The target is a nucleotide kinase from Enterococcus, or possibly one domain of it.

Target sequence: MKKLILISGTMGIGKSTITEELSKQTKQSVYLDGDWCWMMNPFIVNEENKDMVINNIHFLLNSFINNSMINVIYFCWVMDEQKIVDRVLNGIALEDIDVQHSSLIASPEKLQKNFEGDITTGKRTLSDLQRSLDRLPKYTELRSRKIDISHYSVAETVSKIRKIILASS

The starting design is an 81-residue minibinder: NERARLYKAFFELLRLLEAGDDKGLNEAMAKFSKEELEALKDIAEEFAEIFGSNSKSESGRKMDKINVELAERFEDAIKRQ

Predicted complex (target, then binder):
Amino acid sequence: MKKLILISGTMGIGKSTITEELSKQTKQSVYLDGDWCWMMNPFIVNEENKDMVINNIHFLLNSFINNSMINVIYFCWVMDEQKIVDRVLNGIALEDIDVQHSSLIASPEKLQKNFEGDITTGKRTLSDLQRSLDRLPKYTELRSRKIDISHYSVAETVSKIRKIILASS
Amino acid sequence: NERARLYKAFFELLRLLEAGDDKGLNEAMAKFSKEELEALKDIAEEFAEIFGSNSKSESGRKMDKINVELAERFEDAIKRQ
Repeated sequence: MKKLILISGTMGIGKSTITEELSKQTKQSVYLDGDWCWMMNPFIVNEENKDMVINNIHFLLNSFINNSMINVIYFCWVMDEQKIVDRVLNGIALEDIDVQHSSLIASPEKLQKNFEGDITTGKRTLSDLQRSLDRLPKYTELRSRKIDISHYSVAETVSKIRKIILASS
Repeated sequence: NERARLYKAFFELLRLLEAGDDKGLNEAMAKFSKEELEALKDIAEEFAEIFGSNSKSESGRKMDKINVELAERFEDAIKRQ
């Protein structure tokens, strides 16, 4: 049975790094970061572009589901509201798919530590950190398994998620 | 650039305060001009405001207190010049 593993988390929590490492350790897997569907210039958030992005995510996830050589699909995105998760799932063919959803959560201290390099280089701002911190509590309200990474390395987090995936099969 | 240098210094000074290394912190602060200490204090106050807005958790309150204390240490260092 194919698996679709959703990984949500606030910006800067490390979800892309963790998901990439998960995919490298999983044979016959593919990974998609929802932010890749927003790589446009200029960056404009409106209803037309939101619809385009979700449709493109649906196309890619369905394409992965239909590929006989792919057994595990990782999808990481902010997804801080259940309605966003549901919108992702409602556009894809989930018959005979094991869907698992985990949300990464962390202490404010851990989140700041993750931001420090990007703040130093100017890649992210203090305003970005504020928005990320404001978003953080929303993950407790999702129908996901919660993974607190406050005291975990990337490797430890990856190991924990792999155990959850195996235990749920 | 100068902003990147100040943020790097800020995070290093923050670590010295967190570790309770008062001698190391005082020695490091002595290397900065009054103007640089004023900029570092502004950074500490901005972080304190951010964590003050997110003070519902023990970790958020801890980070708020640490940045407030660091701002006070920078102000004390400024006054000693």

Binder helix 1 lays Ala4, Tyr7 and Phe11 along target Glu116, Ile119 and Thr120, with binder Arg15 forming a salt bridge to that glutamate. Helix 3 sets Phe47, Ile50 and Phe51 against a largely hydrophobic target patch around Leu126, Leu129 and Leu133. Helix 4 meets target Pro108 and Glu109.

All structures and binding effects here are computed, not measured. Each design is built on, and compared with, the best so far, the incumbent.

## Design 1: N54E/S57I

In a binder loop, Asn54 rests on target Leu133 and Ser57 grazes target Pro108. The predicted outcome of N54E/S57I is a decline in binding. Neither new residue holds a contact, and binder Ser59 loses its hydrogen bond to the target's Glu109 backbone. The pair may unsettle the loop leading into helix 4.

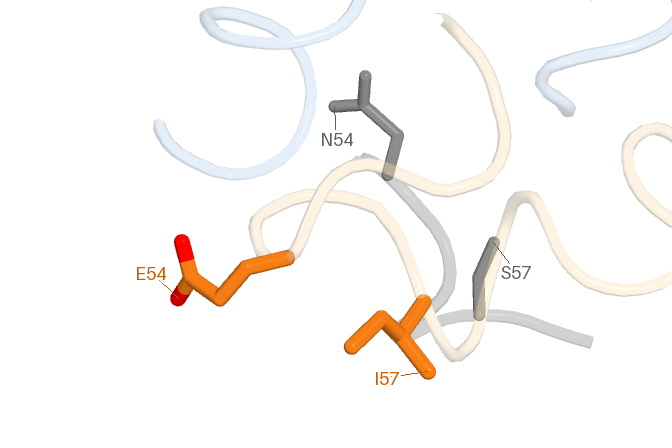
N54E/S57I, with no target residue near enough to draw; close-ups show old side chains gray, new ones orange and target residues blue. These views use one predicted model apiece and draw its polar contacts as dashes; some don't hold up in repeat predictions, and the text doesn't count them.

## Design 2: Y7H/K8A

Binder Tyr7 packs against target Ile119 and Thr120, while Lys8 only brushes the threonine. The computed binding change is a large decrease. No reliable pose emerges. Histidine, smaller than tyrosine, may cover the isoleucine poorly, though this pair cannot separate the two swaps.

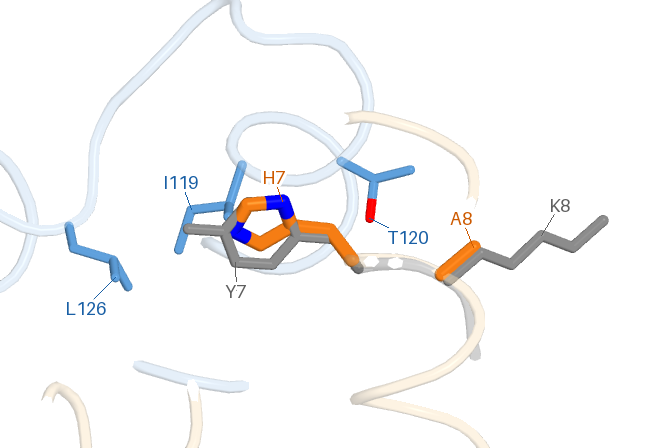
Y7H/K8A beside target Ile119, Thr120 and Leu126.

## Design 3: Y7W/L14G

Tyr7 now becomes tryptophan, and Leu14, which skims target Gln112, becomes glycine. The result is predicted to bind about as tightly as the incumbent. Trp7 keeps both tyrosine contacts and reaches target Leu126, while binder Gly14 and Ala4 make no steady contact. A large aromatic seems acceptable at 7, although gains and losses could be cancelling.

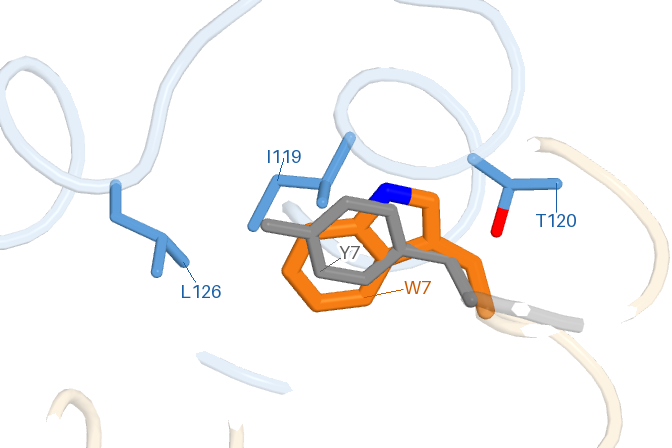
Y7W beside target Ile119, Thr120 and Leu126.

## Design 4: E46D/F47H

On helix 3, Glu46 leans on target Leu126, and Phe47 touches target Gln112, Leu126 and Leu129. Modelled binding after E46D/F47H is much weaker. The pose shifts, Asp46 makes no steady contact, and His47 retains only Leu126. A shorter acid and a more polar ring probably suit these leucines poorly.

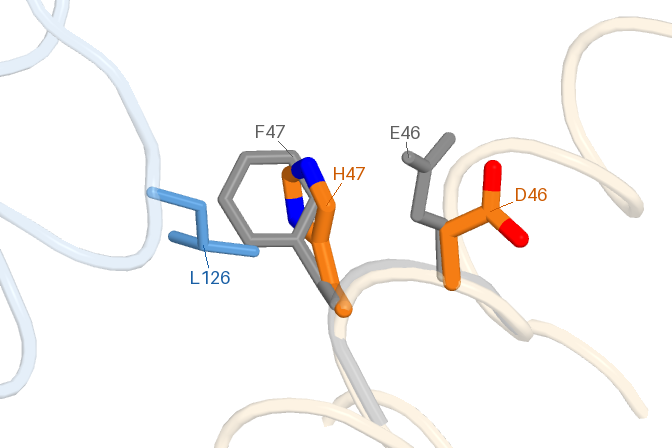
E46D/F47H beside target Leu126, with the old binder overlaid on the new pose.

## Design 5: E36Q

This swap removes a charge from Glu36, a helix 3 residue with no steady target contact. The predicted outcome is an improvement, and E36Q is carried forward. Gln36 also stays clear of the target, but binder Ser53 gains a hydrogen bond to target Gln130. The contacts do not explain how the swap brings this about.

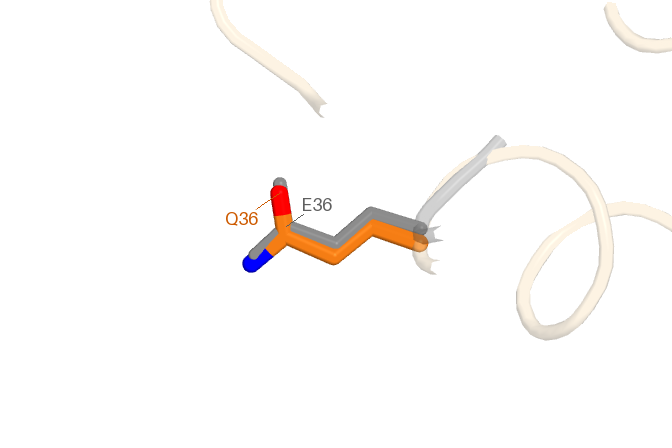
E36Q, with no target residue near enough to draw.

## Design 6: F11D/K62Y

Binder Phe11 lies against target Glu116 and Ile119, and Lys62 forms a salt bridge with target Glu109. Predicted binding shows a steep decrease, with no dependable pose. Aspartate would put a negative charge beside Glu116, and tyrosine cannot supply the salt bridge, so either swap could be responsible.

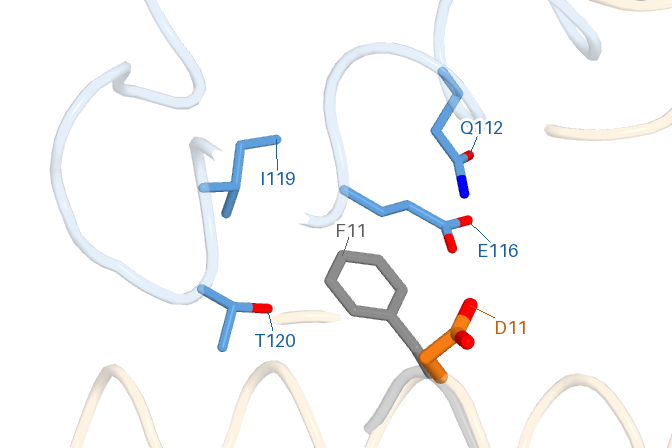
F11D overlaid on the earlier pose, beside target Gln112, Glu116, Ile119 and Thr120.

## Design 7: F47Y/K62R

These swaps alter Phe47, on the target's leucine patch, and Lys62, the partner of target Glu109. The design is expected to bind about as tightly as the incumbent, which stays. Tyr47 preserves the packing and adds a hydrogen bond to target Gln112, while Arg62 maintains the salt bridge. Keeping the ring and the charge appears sufficient, with no evident benefit from the extra bond.

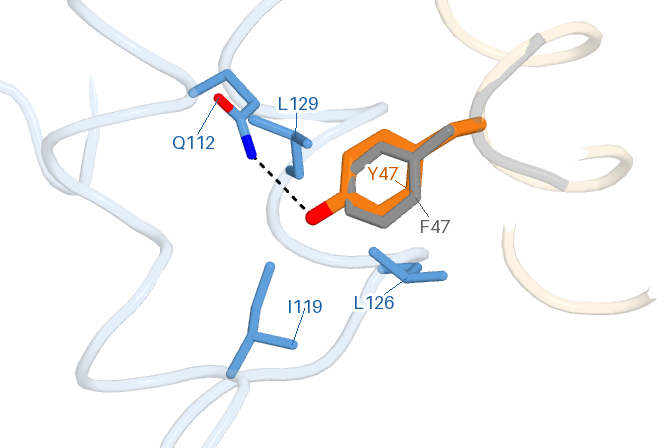
F47Y beside target Gln112, Ile119, Leu126 and Leu129.

## Design 8: A4Q/N54Q

Binder Ala4 touches target Thr120, and loop residue Asn54 touches target Leu133. With glutamine at both, computed binding is stronger, and this becomes the incumbent. Gln4 extends to target Thr121, while Gln54 keeps Leu133 and hydrogen-bonds to target Asp134. Longer, neutral polar side chains plausibly suit these edges of the site, but their separate shares are unknown.

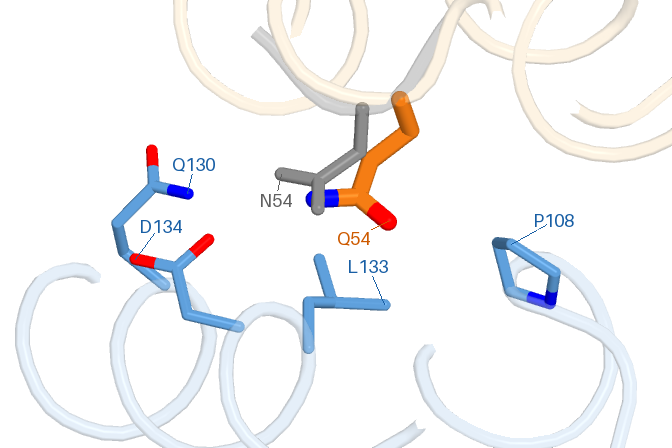
N54Q beside target Pro108, Gln130, Leu133 and Asp134.

## Design 9: Q4F/Q54V

Both glutamines become hydrophobic: Gln4, against target Thr120 and Thr121, and Gln54, against target Leu133 and Asp134. The predicted outcome is a sharp decline. The model cannot place the binder with confidence. Valine has no side-chain donor for Asp134, and phenylalanine may be too bulky beside the threonines.

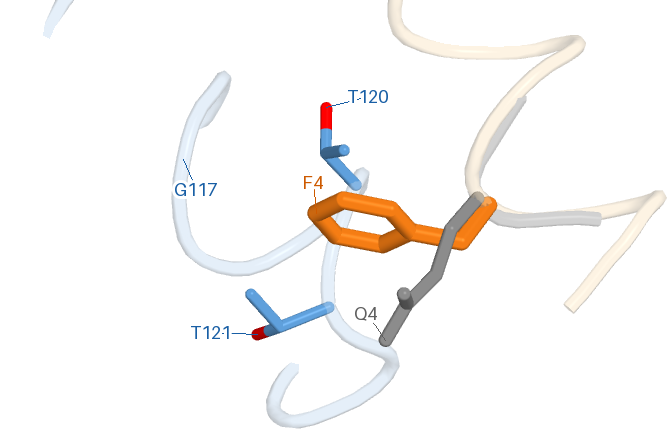
Q4F overlaid on the earlier pose, beside target Gly117, Thr120 and Thr121.

## Design 10: S53Y/M63Y

Binder Ser53 hydrogen-bonds to target Gln130, and Met63 packs against target Glu109. The computed change in binding is a large decrease. Tyr53 only grazes Gln130. Tyr63 adds contact with target Gln112, but binder Ser59 and Lys62 lose their bonds to Glu109, and binder Arg15 approaches the like-charged target Lys113. The added bulk probably displaces the polar pairings.

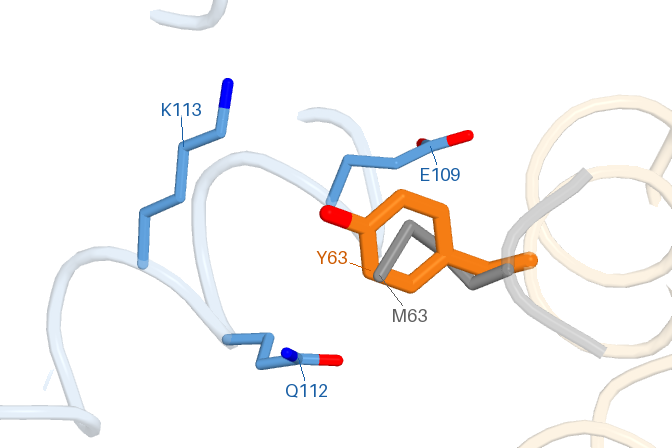
M63Y beside target Glu109, Gln112 and Lys113.

## Design 11: K8A

Lys8, in marginal contact with target Thr120, is now swapped alone. The design is predicted to bind about as tightly as the incumbent and is not kept. Ala8 brushes the same threonine. The lysine seems dispensable, which points to Y7H as the likelier cause in design 2.

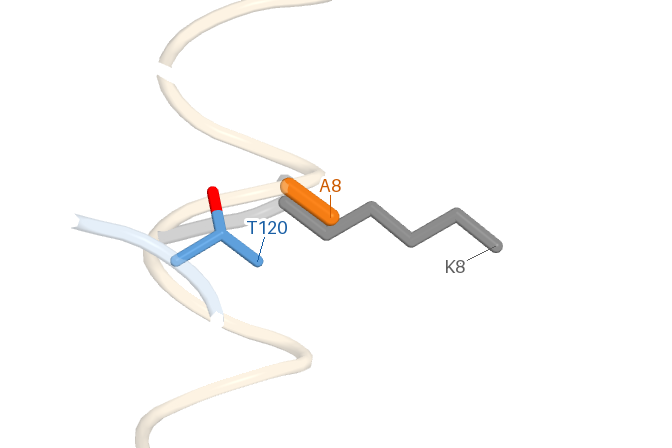
K8A beside target Thr120.

## Design 12: E49D/I50N

On helix 3, Glu49 has no steady partner, while Ile50 packs against target Leu126 and Gln130. Modelled binding after these swaps is far weaker, and no convincing pose is found. Losing the isoleucine's hydrophobic contact is a plausible cause, though both replacements also favor helices less.

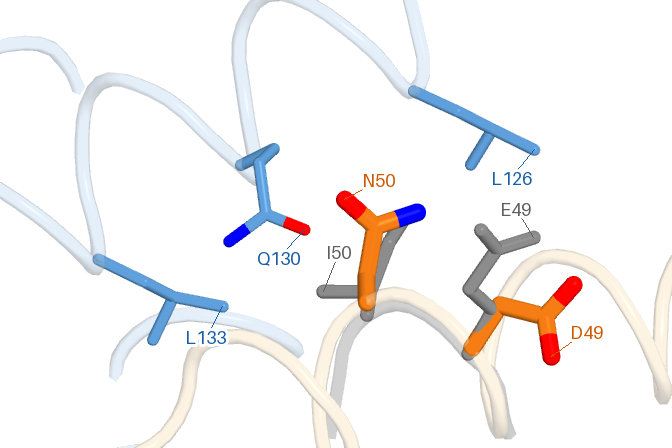
E49D/I50N overlaid on the earlier pose, beside target Leu126, Gln130 and Leu133.

## Design 13: K8N/F51A

Lys8 skims target Thr120, whereas Phe51 sits among target Pro108, Gln112 and Leu133. The predicted outcome is a severe decline, leaving the binder without a trustworthy pose. Since position 8 tolerated alanine, the gap left by the phenyl ring is the stronger suspect, but asparagine at 8 is untested alone.

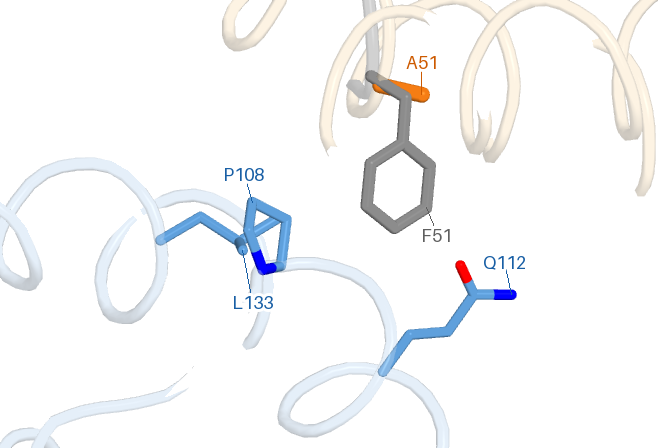
F51A beside target Pro108, Gln112 and Leu133.

## Design 14: S59K

On helix 4, Ser59 packs against target Pro108 and hydrogen-bonds to the target's Glu109 backbone. The computed binding change for S59K is a large decrease. Lys59 merely grazes target Ser107 and Pro108, and binder Lys62 loses its salt bridge. Despite the nearby acid, this spot seems to need a small hydrogen-bonding residue more than a long positive one.

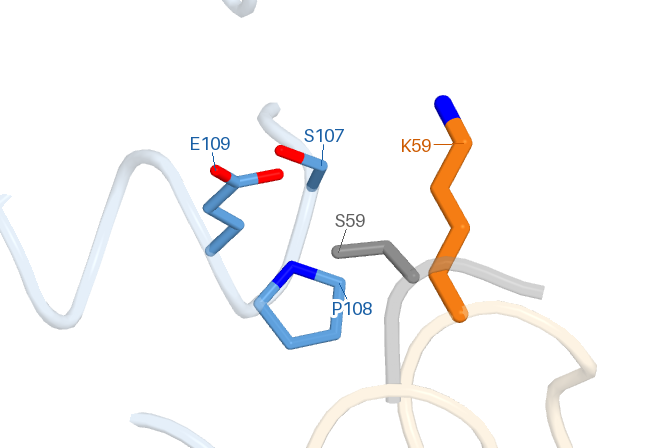
S59K beside target Ser107, Pro108 and Glu109.

## Design 15: S57Y

Loop residue Ser57 makes only glancing contact with target Pro108. With tyrosine there, the design is predicted to bind far more loosely than the incumbent. Tyr57 does pack against the proline, but binder Ser59 loses that contact and binder Phe51 leaves target Leu133. The ring probably crowds its neighbors out, consistent with the decline when isoleucine occupied this position.

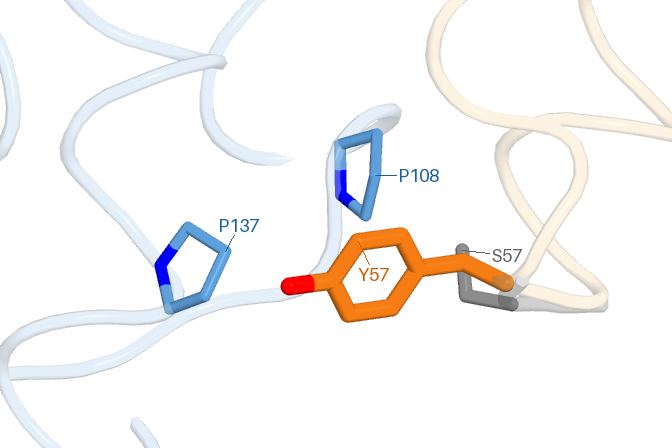
S57Y beside target Pro108 and Pro137.

## Design 16: K8A/L14Q

Both helix 1 residues make faint contacts, Lys8 with target Thr120 and Leu14 with target Gln112. Computed binding is stronger, and both swaps are carried forward. Gln14 hydrogen-bonds to Gln112, which binder Phe11 now also touches. Binder Arg3 gains a bond to the target's Thr120 backbone, while Phe47 lets go of target Leu129. Because K8A alone changed little, the credit likely belongs to L14Q, which gives the target's amide a polar partner.

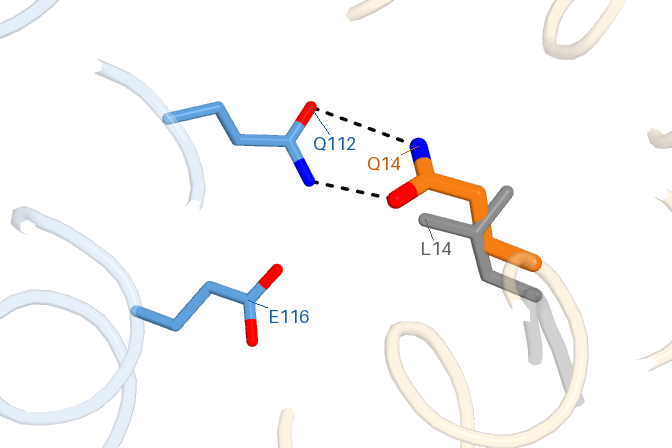
L14Q beside target Gln112 and Glu116.

## Design 17: R3Q/F47S

Binder Arg3 hydrogen-bonds to the backbone of target Ile119 and Thr120, and Phe47 packs against target Gln112 and Leu126. The predicted outcome is a steep decline. The pose shifts, neither new residue holds a contact, and binder Ser53 loses its bond to target Gln130. Removing two separate anchors probably lets the binder slip.

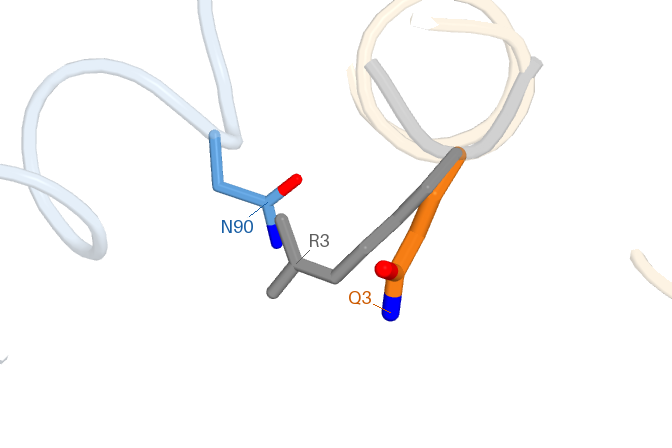
R3Q with target Asn90, the old binder overlaid on the new pose.

## Design 18: E12A/F51Y

Binder Glu12 has no steady target contact, while Phe51 touches target Pro108, Gln112 and Leu133. The computed binding change is a decrease. Ala12 stays out of contact. Tyr51 hydrogen-bonds to Gln112 and keeps Leu133 but leaves Pro108, and binder Ser59 loses its bond to target Glu109. The hydroxyl may draw the ring off the proline, although E12A could contribute.

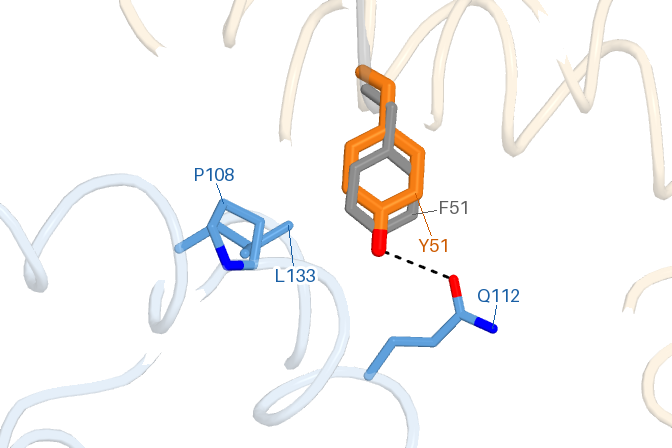
F51Y beside target Pro108, Gln112 and Leu133.

## The best design

Design 16 is the overall best, carrying A4Q, K8A, L14Q, E36Q and N54Q. It has a confidently modelled interface and is predicted to bind far better than the start.

Final sequence: NERQRLYAAFFELQRLLEAGDDKGLNEAMAKFSKEQLEALKDIAEEFAEIFGSQSKSESGRKMDKINVELAERFEDAIKRQ

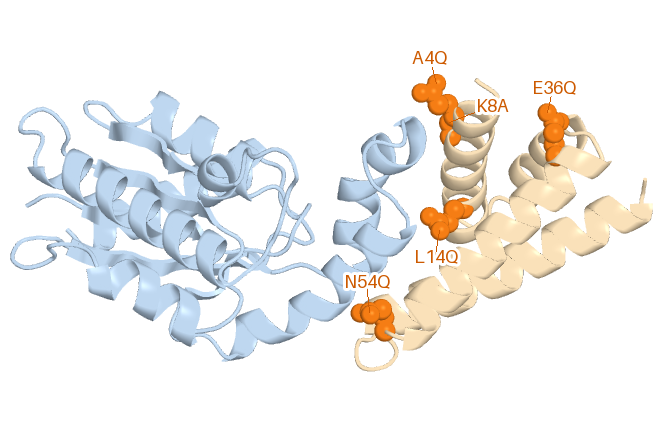
The final complex, target pale blue and binder pale orange, with side chains that differ from the start as orange spheres.

## What this target wants

The predictions favor a hydrophobic center, though much of the evidence comes from paired swaps. Binder positions 7 and 11 carry large aromatics over target Ile119, while an aromatic at 47, isoleucine at 50 and phenylalanine at 51 cover target Leu126, Leu133 and Pro108. Trp7 and Tyr47 appear tolerated.

Around that center, the models favor polar partners: binder Gln14 for target Gln112, Gln54 for Asp134, Ser53 for Gln130, and Gln4 and Arg3 near Thr120. Positive residues at binder positions 15 and 62 pair with target Glu116 and Glu109, and a small serine at 59 reaches the Glu109 backbone.

The predictions argue against small or charged replacements in the center, bulk at binder positions 57 and 59, and probably large rings at 4, 53 and 63. A new contact is of little apparent use when it displaces existing ones.